Fitting a minibinder to a bacterial glyoxalase

The surface this binder covers on a glyoxalase from Hyphomicrobiaceae is a stretch of beta strands, rich in aromatic side chains and methionines and bordered by loops carrying aspartates. The 91-residue minibinder has four helices and lays its third across the strands. All structures and binding effects here are computed predictions rather than laboratory measurements.

Target sequence: MSEAKHGVFYWNEQMTRDVEAAIKFYRDVMEWQIEAVDMGDFTDWVASLDSQPVAGIMGMMPDMGDDVPSHWMSYIAVDDIDARLIKAKAVGAQVLREPFDVLNVGRIAMLIDAGGGHIGWMTPTEMA

Starting binder: MRLKRQLTLKEINELLARIEEIVEREFSGGEGEEVREEALEILEDIRELFKGGYMFIAMLDLARLKNVLAKEKPEFSDETFRKIVEEYLSR

This is the structural model for those sequences.
């Protein structure tokens, strides 16, 4: 994971229509070490470089609309997600998921910024 | 093995409905009522996340739900929900 600093991109998750192709691509081209992580009902494929987690890869639901391409979803670290979201709403953000706490990860939300960009924000545990 | 493919939105909605039935049945009637109300709110949030295609954060929210349920009734572990998924997908 990247540095846990306010305003810095902290995690990125690829949503892909073809998990096998994506894994092969990043192993071959980026030399990522990629392993399956069993997350209960779902598998997250965690990519590492020099023993540091750098990204995740997850399959899209097959019955998503045909016009939704494989894409990356980013998460920005924020110092105080509750306070930052209050400011964000005041300037045109739409909160898609209000913040919730995930044990050993942090406090996470999903929003659309004022420009229409879909983004995750999180206050990581090590930042609090 | 059967969990290698990604679930469809339809399959996810059906599994969430079955989890909801379990929550309604096992956490109603006194004990666990407050947990039931919380779990139902989390389930609705999870449904909206999957509907929007936000698989990663929905998965994290589902992990939170499992922790909430297991804190009240330890028999509702990650293994319990995995069995629900496996039974559904085996049909």
């Amino acid at each position: 994971m990247s540095e846990a600093k306010h305003g810095v991109f902290y995690w990125n998750e690829q949503m892909t229509r073809d998990v096998e192709a994506a894994i092969k691509f990043y192993r071959d081209v980026m030399e990522w070490q990629i392993e399956a992580v069993d997350m209960g009902d779902f598998t997250d494929w965690v990519a590492s470089l020099d023993s540091q987690p750098v990204a995740g890869i997850m399959g899209m639901m097959p019955d998503m609309g045909d016009d939704v391409p494989s894409h990356w979803m980013s998460y920005i670290a924020v110092d105080d997600i509750d306070a930052r979201l209050i400011k964000a709403k005041a300037v045109g953000a739409q909160v898609l998921r209000e913040p919730f706490d995930v044990l050993n990860v942090g406090r996470i939300a999903m929003l659309i910024d004022a420009g229409g960009g879909h983004i995750g924000w999180m206050t990581p545990t090590e930042m609090a | 093995m059967r969990l290698k493919r990604q679930l469809t939105l339809k399959e996810i909605n059906e599994l969430l409905a079955r989890i909801e039935e379990i929550v309604e049945r096992e956490f109603s009637g006194g004990e666990g009522e407050e947990v039931r109300e919380e779990a139902l709110e989390i389930l609705e949030d999870i449904r909206e996340l999957f509907k929007g295609g936000y698989m990663f954060i929905a998965m994290l929210d589902l992990a939170r739900l499992k922790n909430v349920l297991a804190k009240e009734k330890p028999e509702f572990s990650d293994e319990t929900f995995r069995k629900i998924v496996e039974e559904y997908l085996s049909r």

Each variant is compared with the parent, the best design so far, and substitutions are always in the binder.

M55Q replaces a third-helix methionine that packs against target M15, F42, M58 and M61. The predicted effect is negative. Glutamine hydrogen-bonds to the target backbone at G59 and M61 but leaves F42 and M58, while binder Q6 loses its own bond to G59. In this setting, the new bonds may not repay those losses.

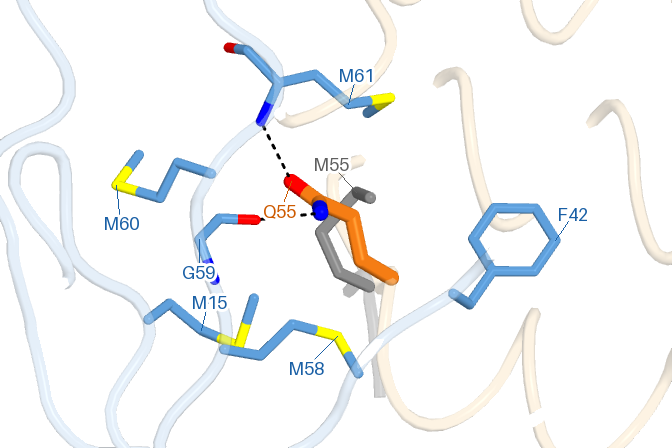
M55Q beside target M15, F42 and M58 to M61, with the old side chain gray, the new one orange and the target blue. In every panel, a dashed line is a polar contact in that particular model; a bond that most other predictions lack is treated as absent in the text.

G53W puts tryptophan in place of a loop glycine that grazes target M15, M61 and M64. The variant ranks far lower, with no reliable docking arrangement. The loop probably needs glycine's small size or backbone freedom.

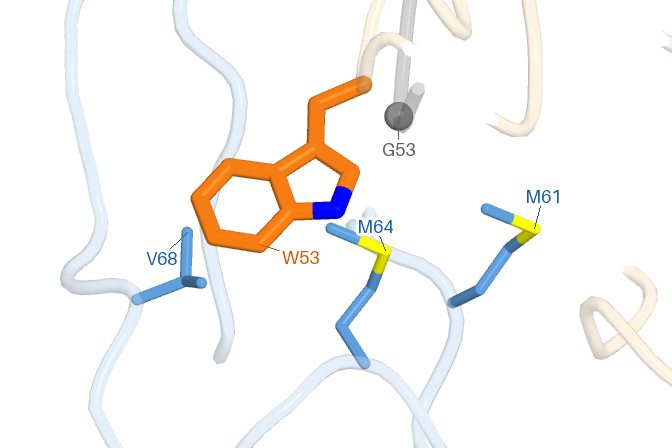
G53W laid onto the parent's pose, near target M61, M64 and V68.

R64N changes a third-helix arginine that rests on target F100, close to target R97. Predicted affinity rises, and this becomes the parent. Asparagine keeps the F100 contact, so the likely benefit is relief from repulsion between two positive charges.

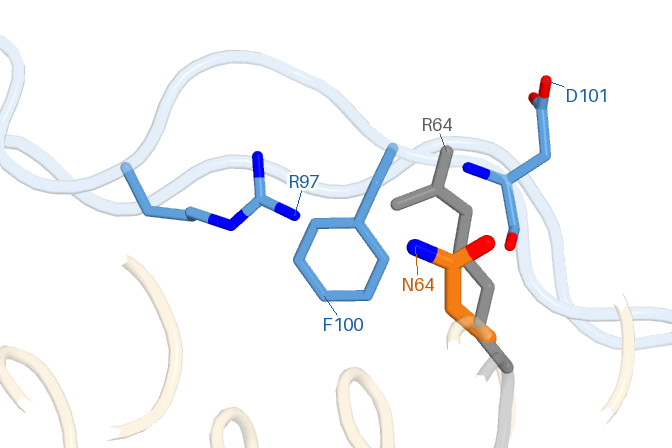
R64N with target R97, F100 and D101.

A63I enlarges a neighboring alanine that has no steady target contact. The ranking is essentially unchanged, and the parent stays. Isoleucine only brushes target M39 and V102, perhaps too lightly to matter.

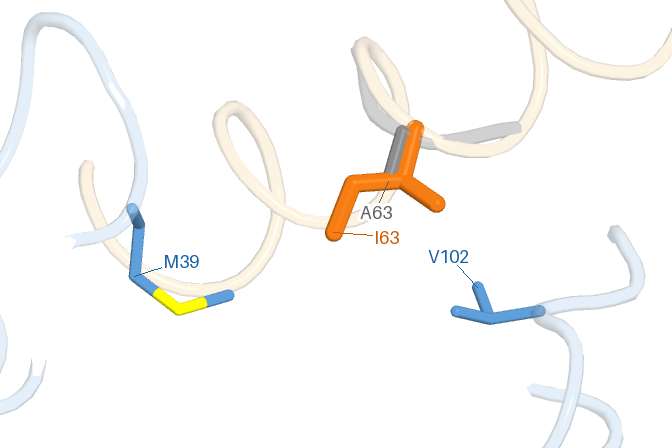
A63I with target M39 and V102.

The next variant combines M55Q, L62M, N67Q and S77V. Binder M55 sits in its methionine-rich patch and L62 touches target F42, while N67 and S77 make no steady contact. The modelled interface improves, and all four are carried forward. Q55 again bonds to the target backbone at G59 and M61, and Q67 reaches the backbone of target D101 and L103. M62 skims target D41, and V77 stays clear. A new anchor at the end of the third helix is a plausible explanation, but no substitution can be credited individually, and M55Q alone was predicted to be harmful.

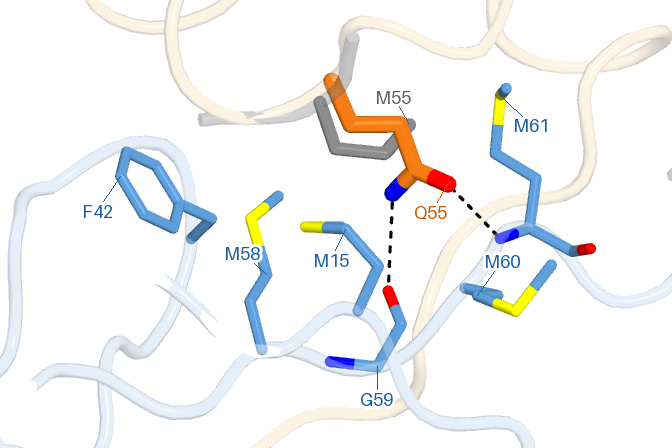
M55Q, one of the four substitutions, with target M15, F42 and M58 to M61.

L49Y alters a second-helix leucine that lies against target R97. It is predicted to impair binding severely. Tyrosine meets target F100 instead, and across the interface binder Q6 and T8 lose contacts with the target's G59 to D63 loop region. The larger ring seems to push the binder out of position.

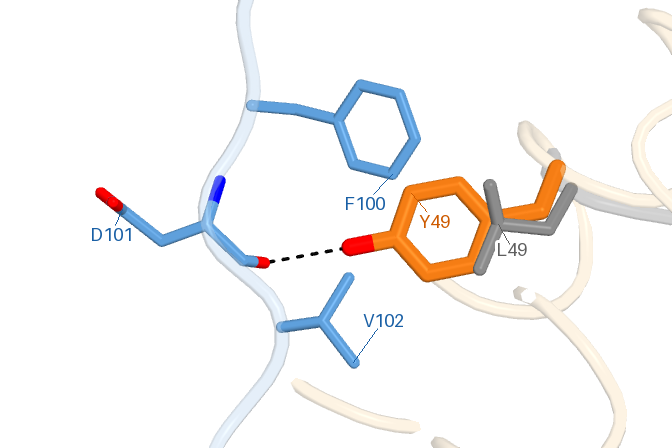
L49Y near target F100, D101 and V102, with the parent laid onto the variant's pose.

M1H, Q6N, L9F and G53L come together. Binder M1 has no steady contact, Q6 lies along target G59 to M61, L9 packs on target M61 and bonds through its backbone to D63, and G53 grazes target M61 and M64. The predicted effect is strongly negative, and no dependable pose emerges. Losing the glycine is a suspect, given G53W, but the other changes could contribute.

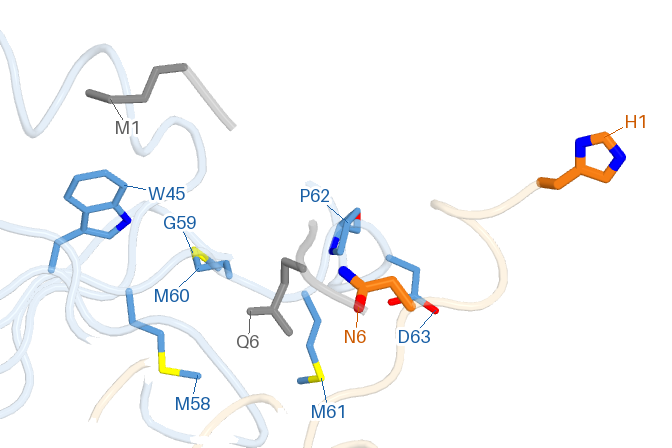
Q6N and M1H laid onto the parent's pose, near target W45 and M58 to D63.

L89E places a charge in the fourth helix, where leucine makes no steady target contact. Predicted affinity holds level, and the substitution is dropped. Glutamate only just reaches target D41, probably too peripherally for their like charges to count.

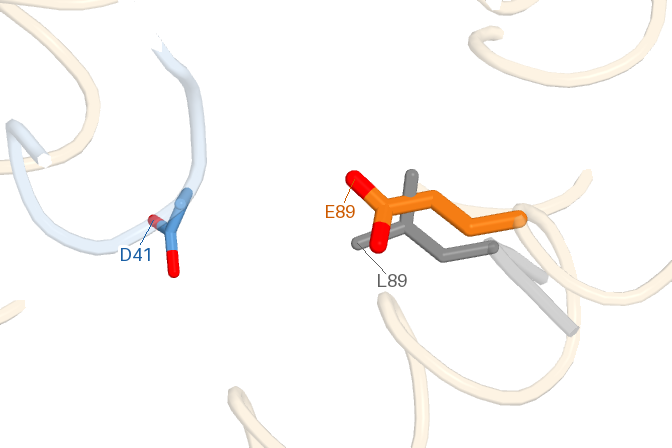
L89E with target D41.

E44K reverses the charge of a second-helix residue with no lasting target contact. The variant ranks alongside the parent and is not kept. Lysine also finds no partner, which likely explains the indifference.

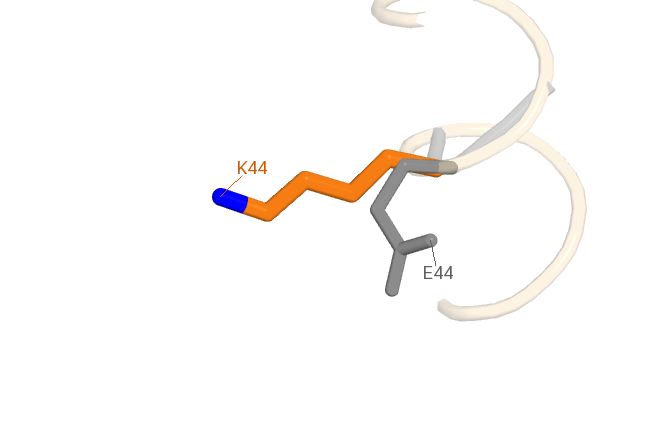
E44K, with no target residue close enough to draw.

L60M swaps a third-helix leucine packed against target F100 and I108. The predicted effect is neutral, so leucine stays. Methionine touches the same residues, suggesting that either medium-sized hydrophobic side chain will serve.

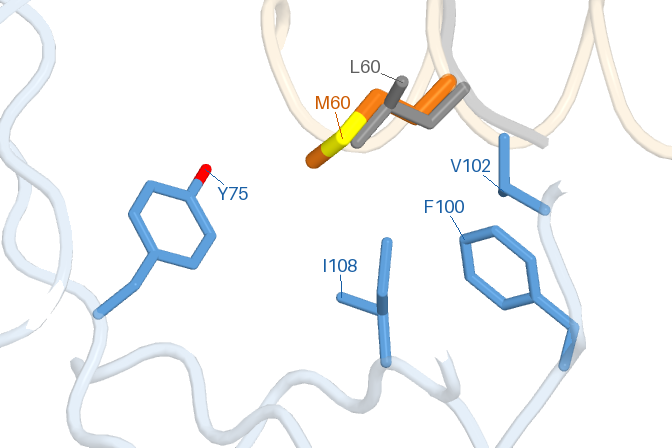
L60M with target Y75, F100, V102 and I108.

Q55H revisits the glutamine that packs on target M15, M58, M60 and M61 and bonds to the backbone of G59 and M61. The modelled interface is about as good as before, and glutamine is retained. Histidine keeps M15 and the bond to M61, and trades M58 and M60 for target M64. Binder Q6 takes over the bond to G59, which may balance the exchange.

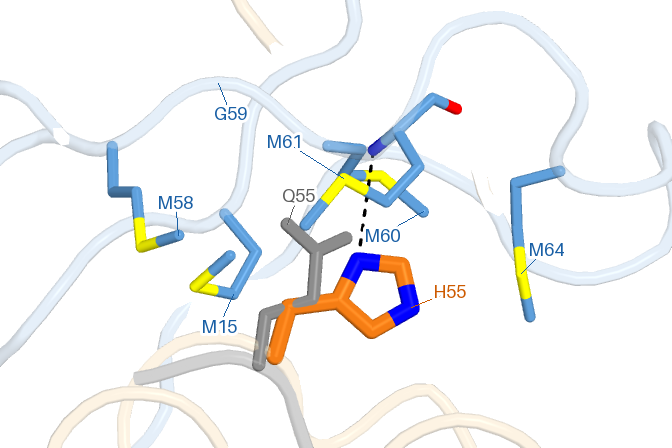
Q55H with target M15, M58 to M61 and M64.

R2K changes an arginine near the binder's N-terminus that has no steady hold on the target. Predicted binding hardly moves, and the parent stands. Lysine preserves the charge and likewise makes no lasting contact.

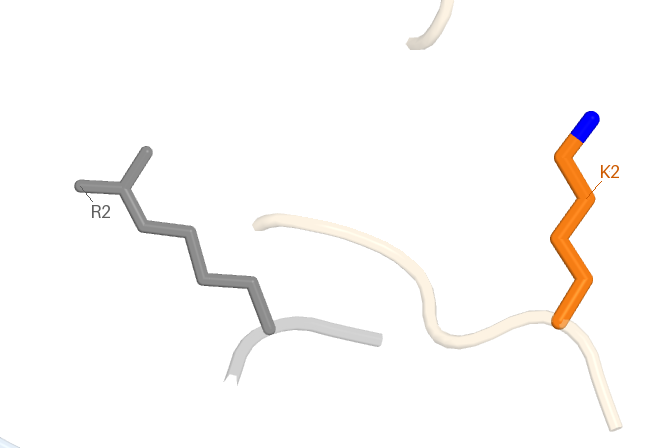
R2K, with the parent laid onto the variant's pose and no target residue close enough to draw.

A63I returns on the present parent, where the alanine lightly touches target V102. This time it ranks higher and is carried forward. Isoleucine now packs properly against V102, a natural hydrophobic pairing. The four substitutions adopted since its earlier test may have seated the helix so that the extra bulk becomes useful.

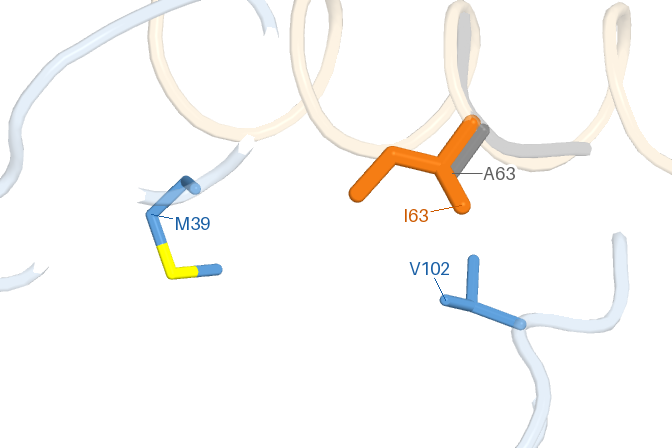
A63I on the updated parent, with target M39 and V102.

F81N replaces a fourth-helix phenylalanine that scarcely meets target D41. Predicted affinity falls. Asparagine makes similarly faint contact, so the direct interaction does not explain the result. Binder K4 loses contacts with target G40, F42 and T43, hinting that the ring may support the binder's own shape.

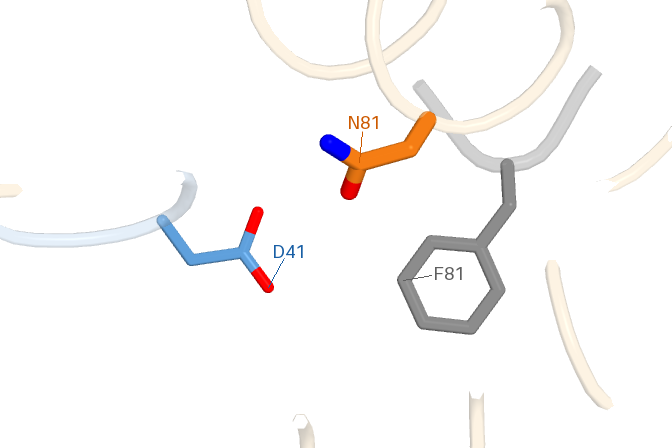
F81N with target D41.

Another variant joins L7Y, G52L, I57T and M59F. Binder L7 brushes target M61 and P62, and G52 has no steady contact. I57 packs on target F100, I108, A109 and M110, and M59 on target D41, F42 and M58. The modelled interface deteriorates, and the set is discarded. There are gains: Y7 bonds to the backbone of target D41, L52 meets target L96, F59 reaches target M61, and T57 bonds to target Y75. However, T57 leaves I108 and A109, and binder K4 again loses contacts. A smaller, polar residue in a hydrophobic patch may be costly, though the effects cannot be separated.

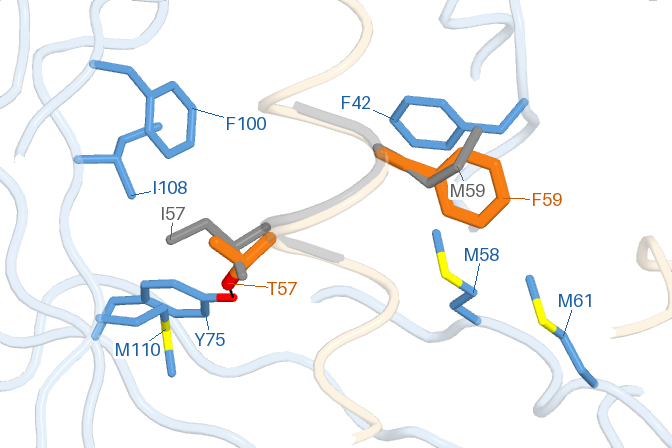
I57T and M59F with target F42, M58, M61, Y75, F100, I108 and M110.

T8I, Y54T, Q67Y and F81P are tested as a group. Binder T8 rests on target P62 and D63, and Y54 packs on target M73, L96, M110 and H118, hydrogen-bonding to the histidine. Q67 bonds to the target backbone at D101 and L103, and F81 grazes target D41. Predicted affinity falls sharply. I8 loses steady contact, T54 retains only M110, and Y67 touches L103 without the hydrogen bonds. P81 packs on D41, but proline may distort its helix. Any of these could contribute.

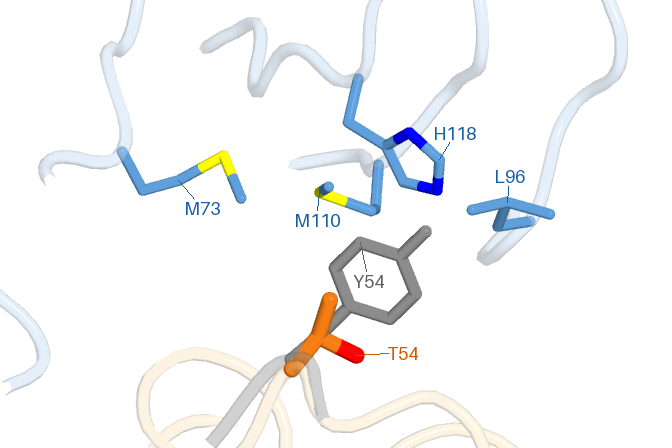
Y54T with target M73, L96, M110 and H118.

The best design overall carries M55Q, L62M, A63I, R64N, N67Q and S77V. It ranks far higher than the starting binder, and its interface is predicted with confidence.

Final binder: MRLKRQLTLKEINELLARIEEIVEREFSGGEGEEVREEALEILEDIRELFKGGYQFIAMLDMINLKQVLAKEKPEFVDETFRKIVEEYLSR

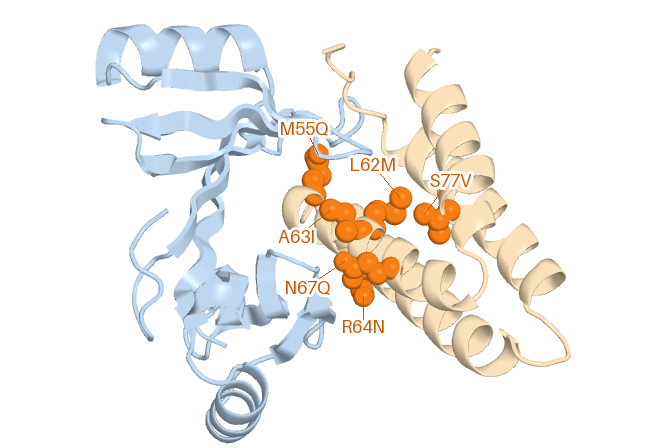
The final complex, with the target pale blue, the binder pale orange and side chains that differ from the start as orange spheres.

The predictions favor a hydrophobic center built on the binder's third helix: aromatic F56 against target W11, F42 and Y75, I57 and leucine or methionine at 60 against target F100 and I108, and M59 against target F42 and M58. Isoleucine at 63 helps against target V102 in the later background. Just before the helix, Y54 offers both a ring for packing and a hydrogen bond to target H118, although it was never changed alone.

Around that center, the favored design uses polar side chains to meet exposed target backbone, with glutamine at 67 and glutamine at 55, where histidine does about as well. Its charges complement the target's: binder D45 and D61 pair with R97, K4 with D38, and K66 with D41. Position 64, near target R97, does better with neutral asparagine than with arginine. The predictions argue against bulk at binder G53, tyrosine at 49 and replacing F81 with asparagine, while the changes tried at the peripheral positions 2, 44 and 89 make little difference.